Designing a minibinder against an Anaerococcus flavin-nucleotide-binding protein

An exposed strand offers backbone hydrogen bonds, but a binder that pairs with it must also accommodate the charged and hydrophobic side chains around it. That is the problem posed by this site on a predicted flavin-nucleotide-binding protein from Anaerococcus. All structures and outcomes here are computed by a model that scores the interface, and none is measured.

Target sequence: MSNKKNNDLIKAYKIIDNAQYGVLCLAKDNEAYGVPLSIVRVEDTLYFHTGQKGQKIEFINSNHHISITFVGEVEVPHLYDKNEIEEIINDPSNHGKFVNSVFTTSFESVIIIGEAIEVIDENKKIEIMRAICQKYTPDMMDYFDIPINRSLSITKTFKVDIRNLELRSKKVEI

Starting binder: DFLDQFPFSEEEKERVRRTAAEAEAAARQFLADNGGSPSASVVPVFIRRLKISSSDGPVWRHFFQFITEDGPLEIELEEK

Co-folded model of the target and the binder:
């Protein structure tokens, strides 16, 4: 039994929470469709909303099994100046190290694999839409009743339980 | 099979089974240490798999959440 919270799960959730969008990845009859949209995490669940018509809905109705990708920091490292490079590459035995430390990208990302389940309960839909607006338009929450009164009946909301996720990272070795 | 209630593939179920017995044993030990019966049946209500992909290769962690008389309990184990 661990006495400490797992830092990797906390890191994965931080990547999700800090991202300005998630990429919803859908599949229908071997056809793939990826679309960035506003996705919010509340506890162990992801939520998003969409209109009642369109390609997203057609794909989800055909196949509820989806993935969502969040991207964190991305950086091409700048480890060496020009003179350091010339010294390193002068010895061909260093070429592997040079390639692996220069022609690479440091990154972090999270992939969630799960099922998109429509949330139909009106009170829960309102809570979901509130959470999305709070993350992406926090300065406008005094006006939240206007979009909700206008859009609630024509908006579909979905949840995805965070049960299967992958934290991917690569840092350049020194 | 209690794993049928979770949205895992058959390969994922097999991997979760490898840690599930250890998680149940840890949950029983926690209950015994807090006055519960060591023979009590414990079944997780939520399971999460986390894959960590890094330069040292992939590592999998399994998270098992239990509801006990003493409240919620989470057991975290590395897949072996």
């Amino acid at each position: 039994m661990s006495n400490k919270k797992n830092n990797d799960l906390i890191k994965a959730y931080k990547i999700i929470d800090n991202a300005q969008y998630g990429v919803l990845c859908l599949a229908k009859d071997n056809e793939a469709y990826g679309v960035p949209l506003s996705i919010v995490r509340v506890e162990d669940t992801l939520y998003f909303h969409t209109g009642q018509k369109g390609q997203k809905i057609e794909f989800i109705n055909s196949n509820h099994h989806i993935s969502i990708t969040f991207v964190g920091e991305v950086e091409v490292p700048h480890l060496y100046d020009k003179n350091e490079i010339e010294e390193i590459i002068n010895d061909p035995s260093n070429h592997g190290k040079f390639v692996n430390s220069v022609f690479t990208t440091s990154f972090e990302s999270v992939i969630i694999i799960g099922e998109a389940i429509e949330v139909i309960d009106e009170n829960k839909k309102i809570e979901i839409m509130r959470a999305i607006c709070q993350k992406y338009t926090p300065d406008m929450m005094d006006y939240f009743d206007i979009p909700i009164n206008r859009s609630l009946s024509i908006t579909k909301t979905f949840k995805v339980d965070i049960r299967n996720l992958e934290l991917r990272s690569k840092k350049v070795e020194i | 099979d209690f794993l049928d209630q979770f949205p895992f593939s058959e390969e994922e179920k097999e991997r979760v089974r490898r840690t599930a017995a250890e998680a149940e044993a840890a949950a029983r030990q926690f209950l015994a240490d807090n006055g519960g019966s060591p023979s009590a049946s414990v079944v997780p209500v939520f399971i999460r798999r986390l894959k960590i992909s890094s330069s040292d290769g992939p590592v999998w962690r399994h998270f098992f959440q239990f509801i006990t008389e003493d409240g919620p309990l989470e057991i975290e184990l590395e897949e072996k």

At the start, the binder's first strand pairs with target Arg163, Leu165 and Leu167. Each candidate is made from the parent sequence, meaning the best design so far, and compared with it. Residues belong to the binder unless marked as the target's.

1. What comes of Phe30→Leu in the first helix and Leu73→Tyr in the third strand, where neither original residue keeps contact with the target? The candidate ranks higher and becomes the parent sequence. The new residues make no lasting contact either, though Gln5 and Phe6 now engage target Arg163 in place of Pro7 and Phe46. The benefit may be indirect.

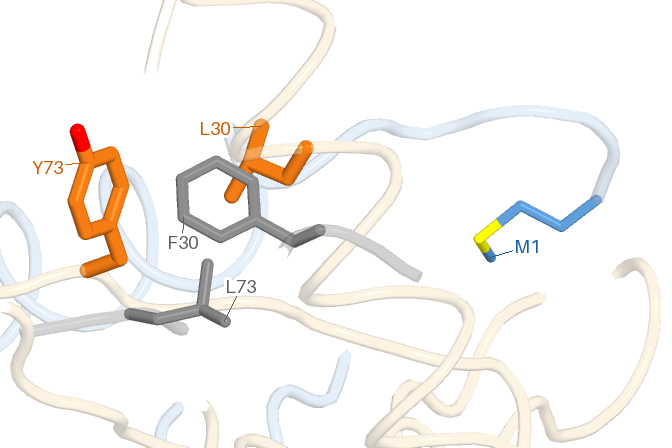
Leu73→Tyr and Phe30→Leu near target Met1, with old side chains gray, new ones orange and target residues blue. Here and below, any dashes link polar atoms that lie close in one sampled model; a bond that most other predictions lack is treated as absent in the text.

2. Ile47 grazes target Ile162 and Arg163, while Phe63, in the second strand, rests on target Leu9. How do Ile47→Val and Phe63→His fare? Predicted affinity increases, and both are kept. Val47 still grazes target Arg163, His63 retains target Leu9, and Arg61 gains a salt bridge to target Asp8. That charge pair may contribute, but neither mutation can be credited alone.

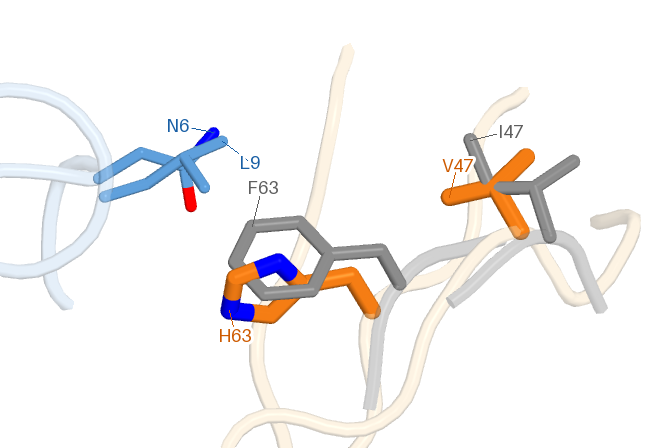
Phe63→His and Ile47→Val with target Asn6 and Leu9.

3. What follows from Arg48→Lys with Glu74→Ala? First-strand Arg48 lies against target Leu9 and Arg163 and forms a salt bridge with target Asp44; third-strand Glu74 only brushes target Asn3, Asn6 and Leu9. This candidate ranks far lower and is dropped. The model cannot place it reliably, so contacts offer no explanation, though keeping a positive charge at 48 is evidently not enough.

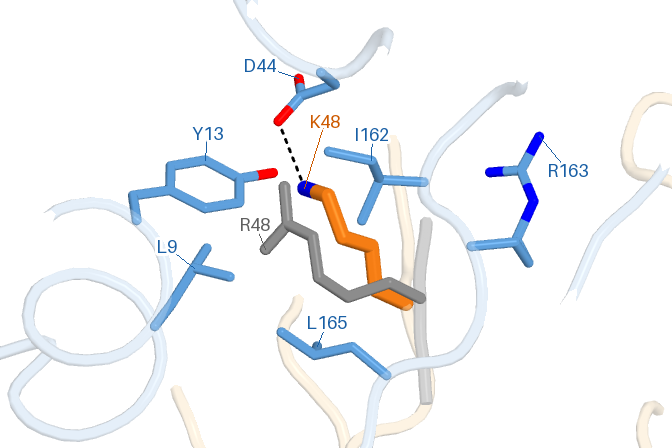
Arg48→Lys among target Leu9, Asp44 and Arg163.

4. Loop residue Phe6 leans on target Arg163. What if Phe6→Gln accompanies Arg48→Val and Glu74→Arg, replacing the partner of target Asp44 and the lightly engaged glutamate? The result is superior by the score, and all three are carried forward. Val48 packs against target Leu9, Ile162 and Arg163. Arg74 takes over the salt bridge to target Asp44, touches target Ser2 and pairs its backbone with target Met1 and Asn3. Gln6 hardly reaches target Arg163, which Pro7 and Phe8 now cover. The gain plausibly comes from gripping the target's N-terminus while preserving the charge pair.

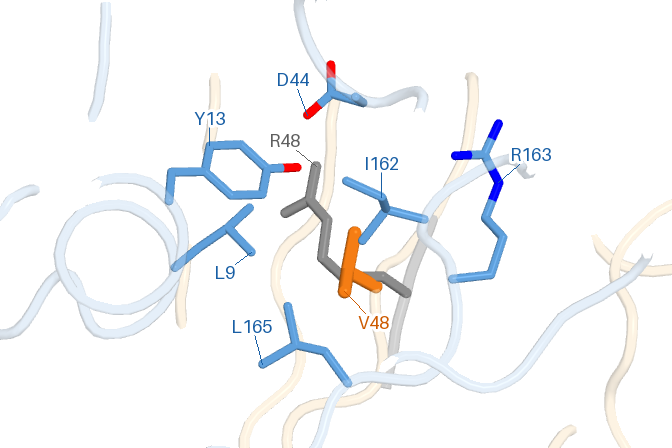
Arg48→Val among target Leu9, Asp44, Ile162 and Arg163.

5. Val48 sits against target Leu9, Ile162 and Arg163, and second-strand Arg61 pairs with target Asp8. What do Val48→Ile and Arg61→Trp do? The ranking is essentially unchanged, so the parent sequence stays. Ile48 keeps valine's contacts and adds target Asp44, while Trp61 trades the salt bridge for packing on target Asn6. Position 48 seems to tolerate either branched side chain, although opposing effects could cancel.

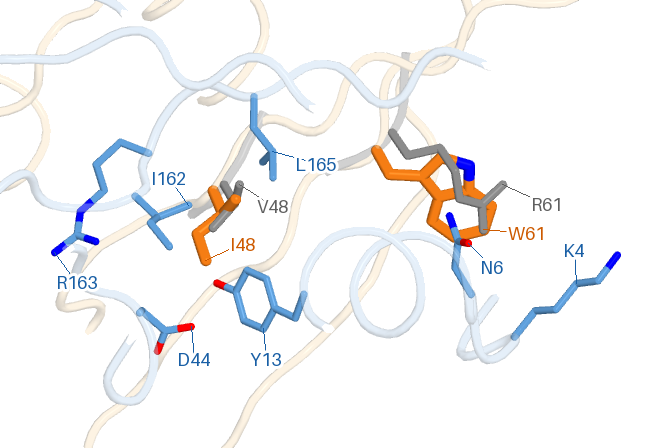
Val48→Ile and Arg61→Trp with target Asn6, Asp44, Ile162 and Arg163.

6. How do Leu50→Ile and Glu76→Ser compare with the parent sequence? First-strand Leu50 contacts target Leu9 and Leu165; third-strand Glu76 hydrogen-bonds to the backbone of target Asp8 and Leu9. Predicted affinity decreases, and neither is kept. Ile50 reaches only target Leu9, and Ser76 retains just a backbone bond to target Asn3. Glutamate probably caps the start of the target helix, where free backbone NH groups welcome a carboxylate.

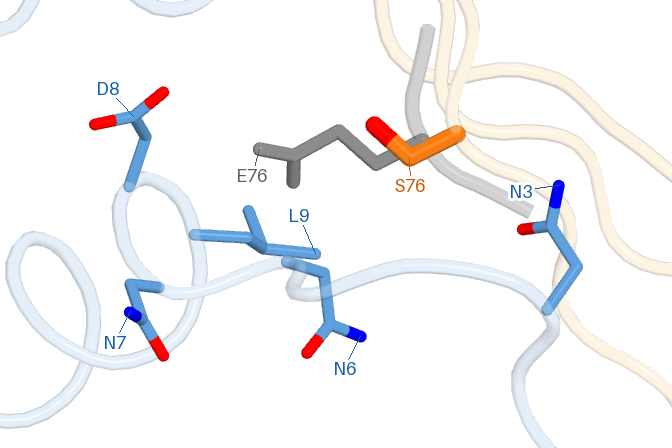
Glu76→Ser beside target Asn3, Asp8 and Leu9.

7. Val48 covers target Leu9 and Ile162, Arg49 pairs with the target strand, and Arg74 holds target Asp44 and the target's N-terminus. What happens with Val48→Asp, Arg49→Gln and Arg74→His? The candidate is far inferior by the score and is discarded. The binder shifts: Asp48 forms a salt bridge with target Arg163, but positions 49 and 74 lose their backbone pairing. Lys51 now pairs with target Arg163, suggesting that the strand has slipped.

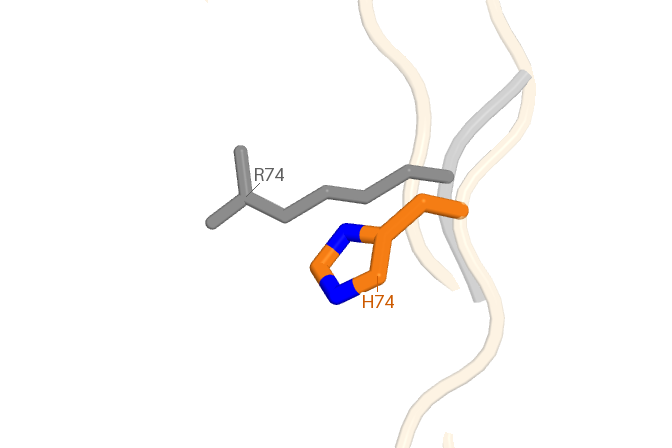
Arg74→His, with the parent binder overlaid on the candidate's pose.

8. Asn34, in the first helix, touches target Met1. Where does Asn34→Ser lead when Val48→Ala and Arg74→Phe also replace the partners of target Leu9 and Asp44? Predicted affinity decreases sharply, leaving the parent sequence in place. Ser34 loses contact, Ala48 reaches only target Arg163, and Phe74 keeps the backbone pairing without the salt bridge. Lost packing and lost charge are both plausible causes.

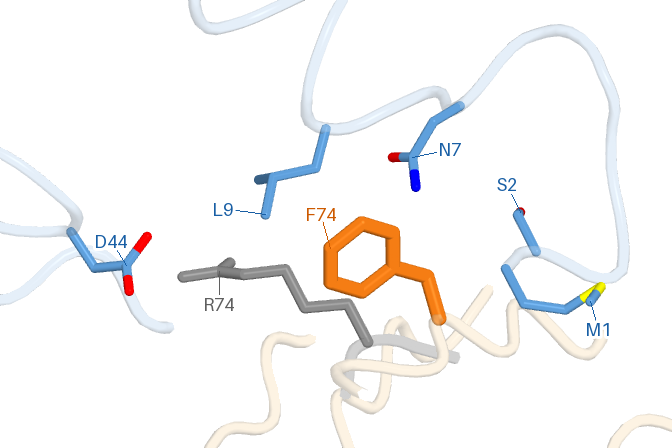
Arg74→Phe near target Met1, Ser2 and Asp44.

9. What is the effect of Phe46→Ile, Arg61→Gln and Leu77→Glu? Phe46 lies on target Asp44 and Arg163, Arg61 bridges to target Asp8, and Leu77 skims target Asn3. The trio ranks much lower and is set aside. No dependable complex emerges, so removal of the aromatic ring or the charge pair is only a possible reason.

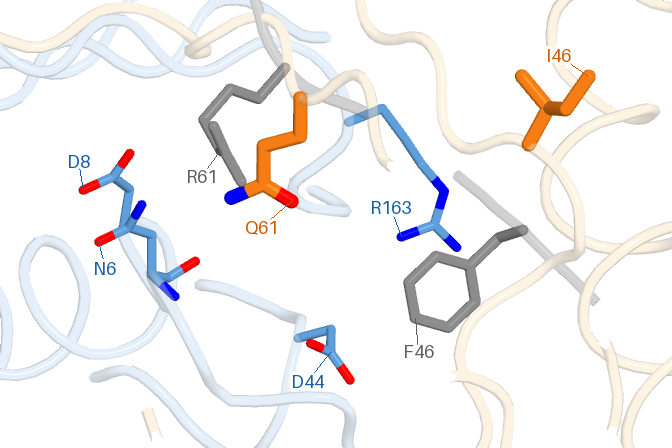
Phe46→Ile and Arg61→Gln overlaid on the parent's pose, with target Asp8, Asp44 and Arg163.

10. Loop residue Phe8 covers target Arg163 and Asn164, and Glu76 bonds to the start of the target helix. How about Phe8→Leu with Glu76→Gln? This pair is inferior by the score and is not retained. Leu8 keeps only target Asn164. Gln76 bonds to target Asp8 but no longer to target Leu9, consistent with a neutral amide being a poorer helix cap.

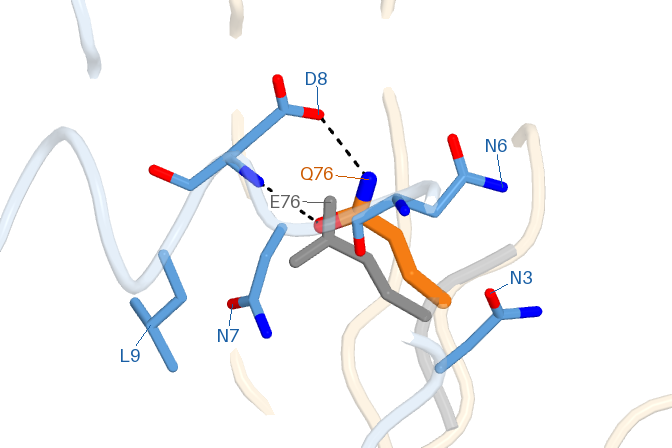
Glu76→Gln beside target Asn6, Asp8 and Leu9.

11. What do Leu50→Phe and Glu76→Asp bring, given leucine's packing on target Leu9 and Leu165 and glutamate's bonds to the target helix? Predicted affinity decreases greatly, and both are rejected. Phe50 adds target Asp8, Ala12 and Leu167, but Val48, Ile52 and Arg61 lose contacts. Asp76 turns to target Asn6. The ring may crowd its neighbors, and aspartate may be too short to cap the helix.

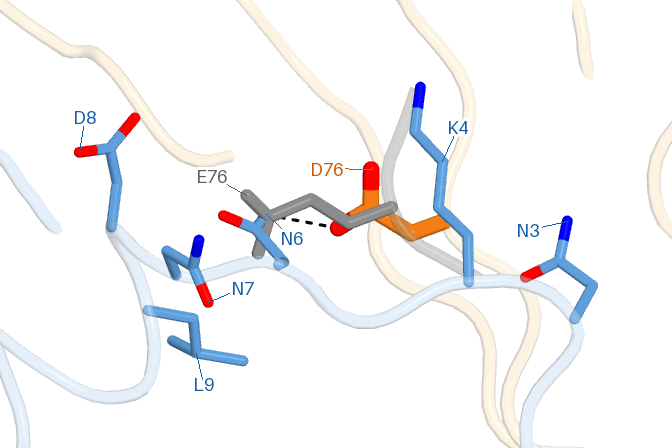
Glu76→Asp beside target Asn3, Asn6, Asp8 and Leu9.

12. Arg74 bridges to target Asp44, and Ile75 rests on target Asn3. How does the binder respond to Arg74→Phe and Ile75→Ala? It ranks far lower, so the parent sequence stands. Phe74 meets target Lys5 but lacks the salt bridge and the pairing with target Met1, while Ala75 loses touch. The hold on the target's N-terminus probably loosens.

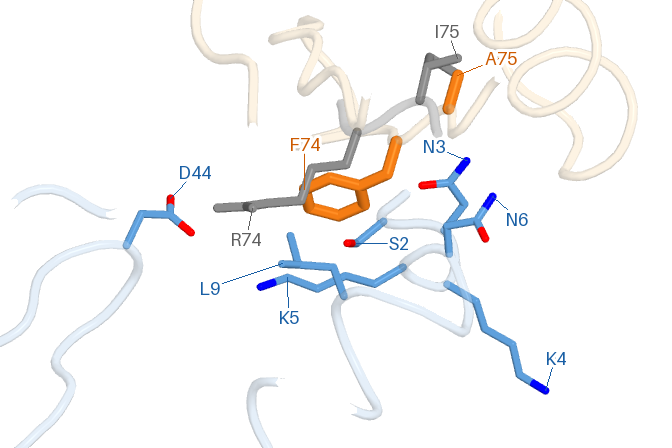
Arg74→Phe and Ile75→Ala with target Asn3, Lys5 and Asp44.

13. Leu50 sits on target Leu9 and Leu165, and Pro72 pairs its backbone with target Met1. What results from Leu50→Met and Pro72→Gly? By the score this candidate is much inferior, and it goes no further. Met50 keeps leucine's contacts and adds target Asp8, whereas Gly72 disengages. Glycine's flexibility may fray the third strand, though methionine could share the blame.

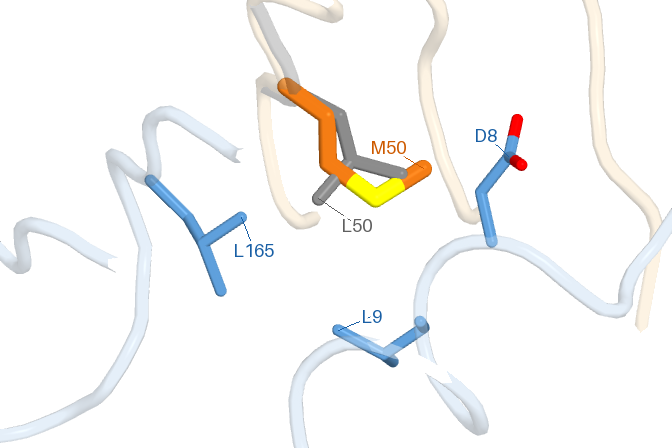
Leu50→Met against target Asp8, Leu9 and Leu165.

14. Where do Ile52→Trp, Gln65→Asn and Pro72→Tyr leave the design? Ile52 contacts target Asp8 and Leu167, Gln65 brushes target Asp44, and Pro72 pairs with target Met1. Predicted affinity decreases, and none is adopted. Trp52 adds target Lys11 and Ser169, Asn65 loses contact, and Tyr72 keeps the pairing. Glu76 loses its bonds to the target helix, which may outweigh the additions.

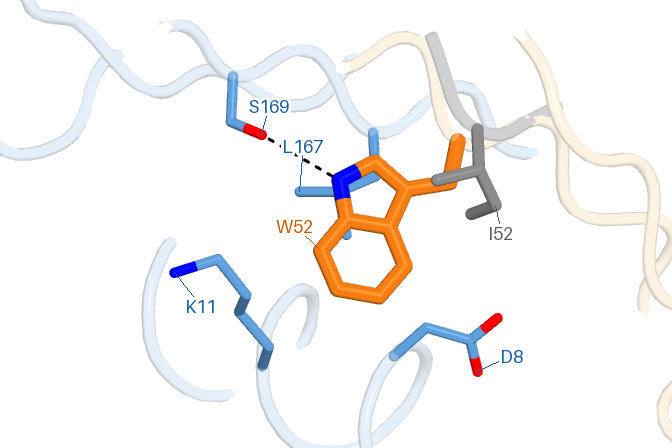
Ile52→Trp with target Asp8, Lys11, Leu167 and Ser169.

15. Phe8 covers target Arg163 and Asn164, Lys51 pairs with the target strand and bridges to target Glu166, and Tyr73 now rests on target Met1. What of Phe8→Ile, Lys51→Val and Tyr73→Ser? The candidate ranks far lower and is abandoned. Its placement is too uncertain to read, although the mutations remove both aromatic surface and a complementary charge.

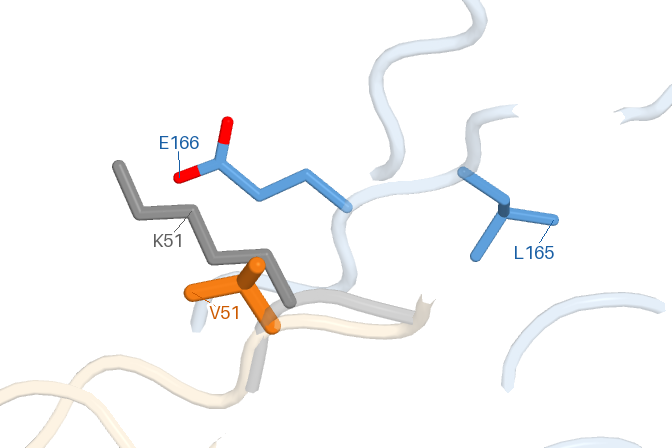
Lys51→Val beside target Leu165 and Glu166.

16. Ser53 hydrogen-bonds to target Glu166, and Arg74 bridges to target Asp44. How do Ser53→Asn and Arg74→His perform? Predicted affinity decreases steeply, and the parent sequence remains. Both positions keep their backbone pairing but lose their bonds to the target's acids, suggesting that strand pairing needs side-chain support.

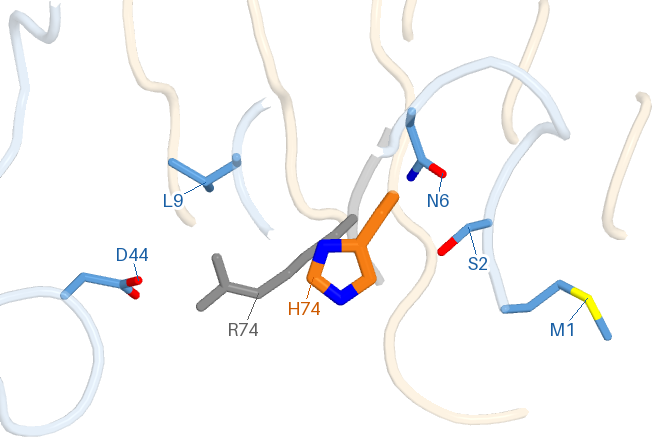
Arg74→His near target Met1, Ser2 and Asp44.

The best design overall is candidate 4, which ranks far higher than the start and has a confidently predicted interface. It carries Phe6→Gln, Phe30→Leu, Ile47→Val, Arg48→Val, Phe63→His, Leu73→Tyr and Glu74→Arg.

Final binder: DFLDQQPFSEEEKERVRRTAAEAEAAARQLLADNGGSPSASVVPVFVVRLKISSSDGPVWRHHFQFITEDGPYRIELEEK

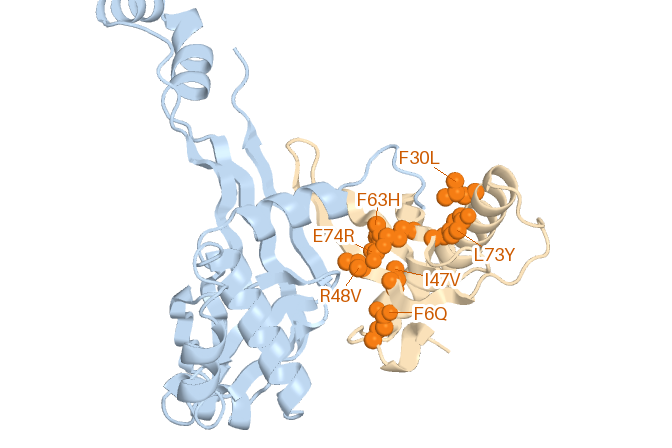
The final complex, with the target pale blue, the binder pale orange and side chains that differ from the start as orange spheres.

The predictions favor backbone pairing in two places: binder positions 49, 51 and 53 along the target strand, and 72 and 74 along the target's N-terminus. Because mutations came in groups, the side-chain preferences are inferences. Around target Leu9, they point to valine or isoleucine at 48 and leucine at 50. Arginine at 74 suits target Asp44, Lys51 and Ser53 suit target Glu166, and glutamate at 76 has the reach and charge to cap the target helix despite nearby target Asp8. Aromatic residues at 8 and 46 cover target Arg163.

The predictions disfavor alanine or aspartate at 48, bulky rings at 50 or 52, glycine at 72, histidine or phenylalanine at 74, and shorter or neutral residues at 76. Extra contacts from a larger side chain appear to be worth little when they displace those already holding the interface together.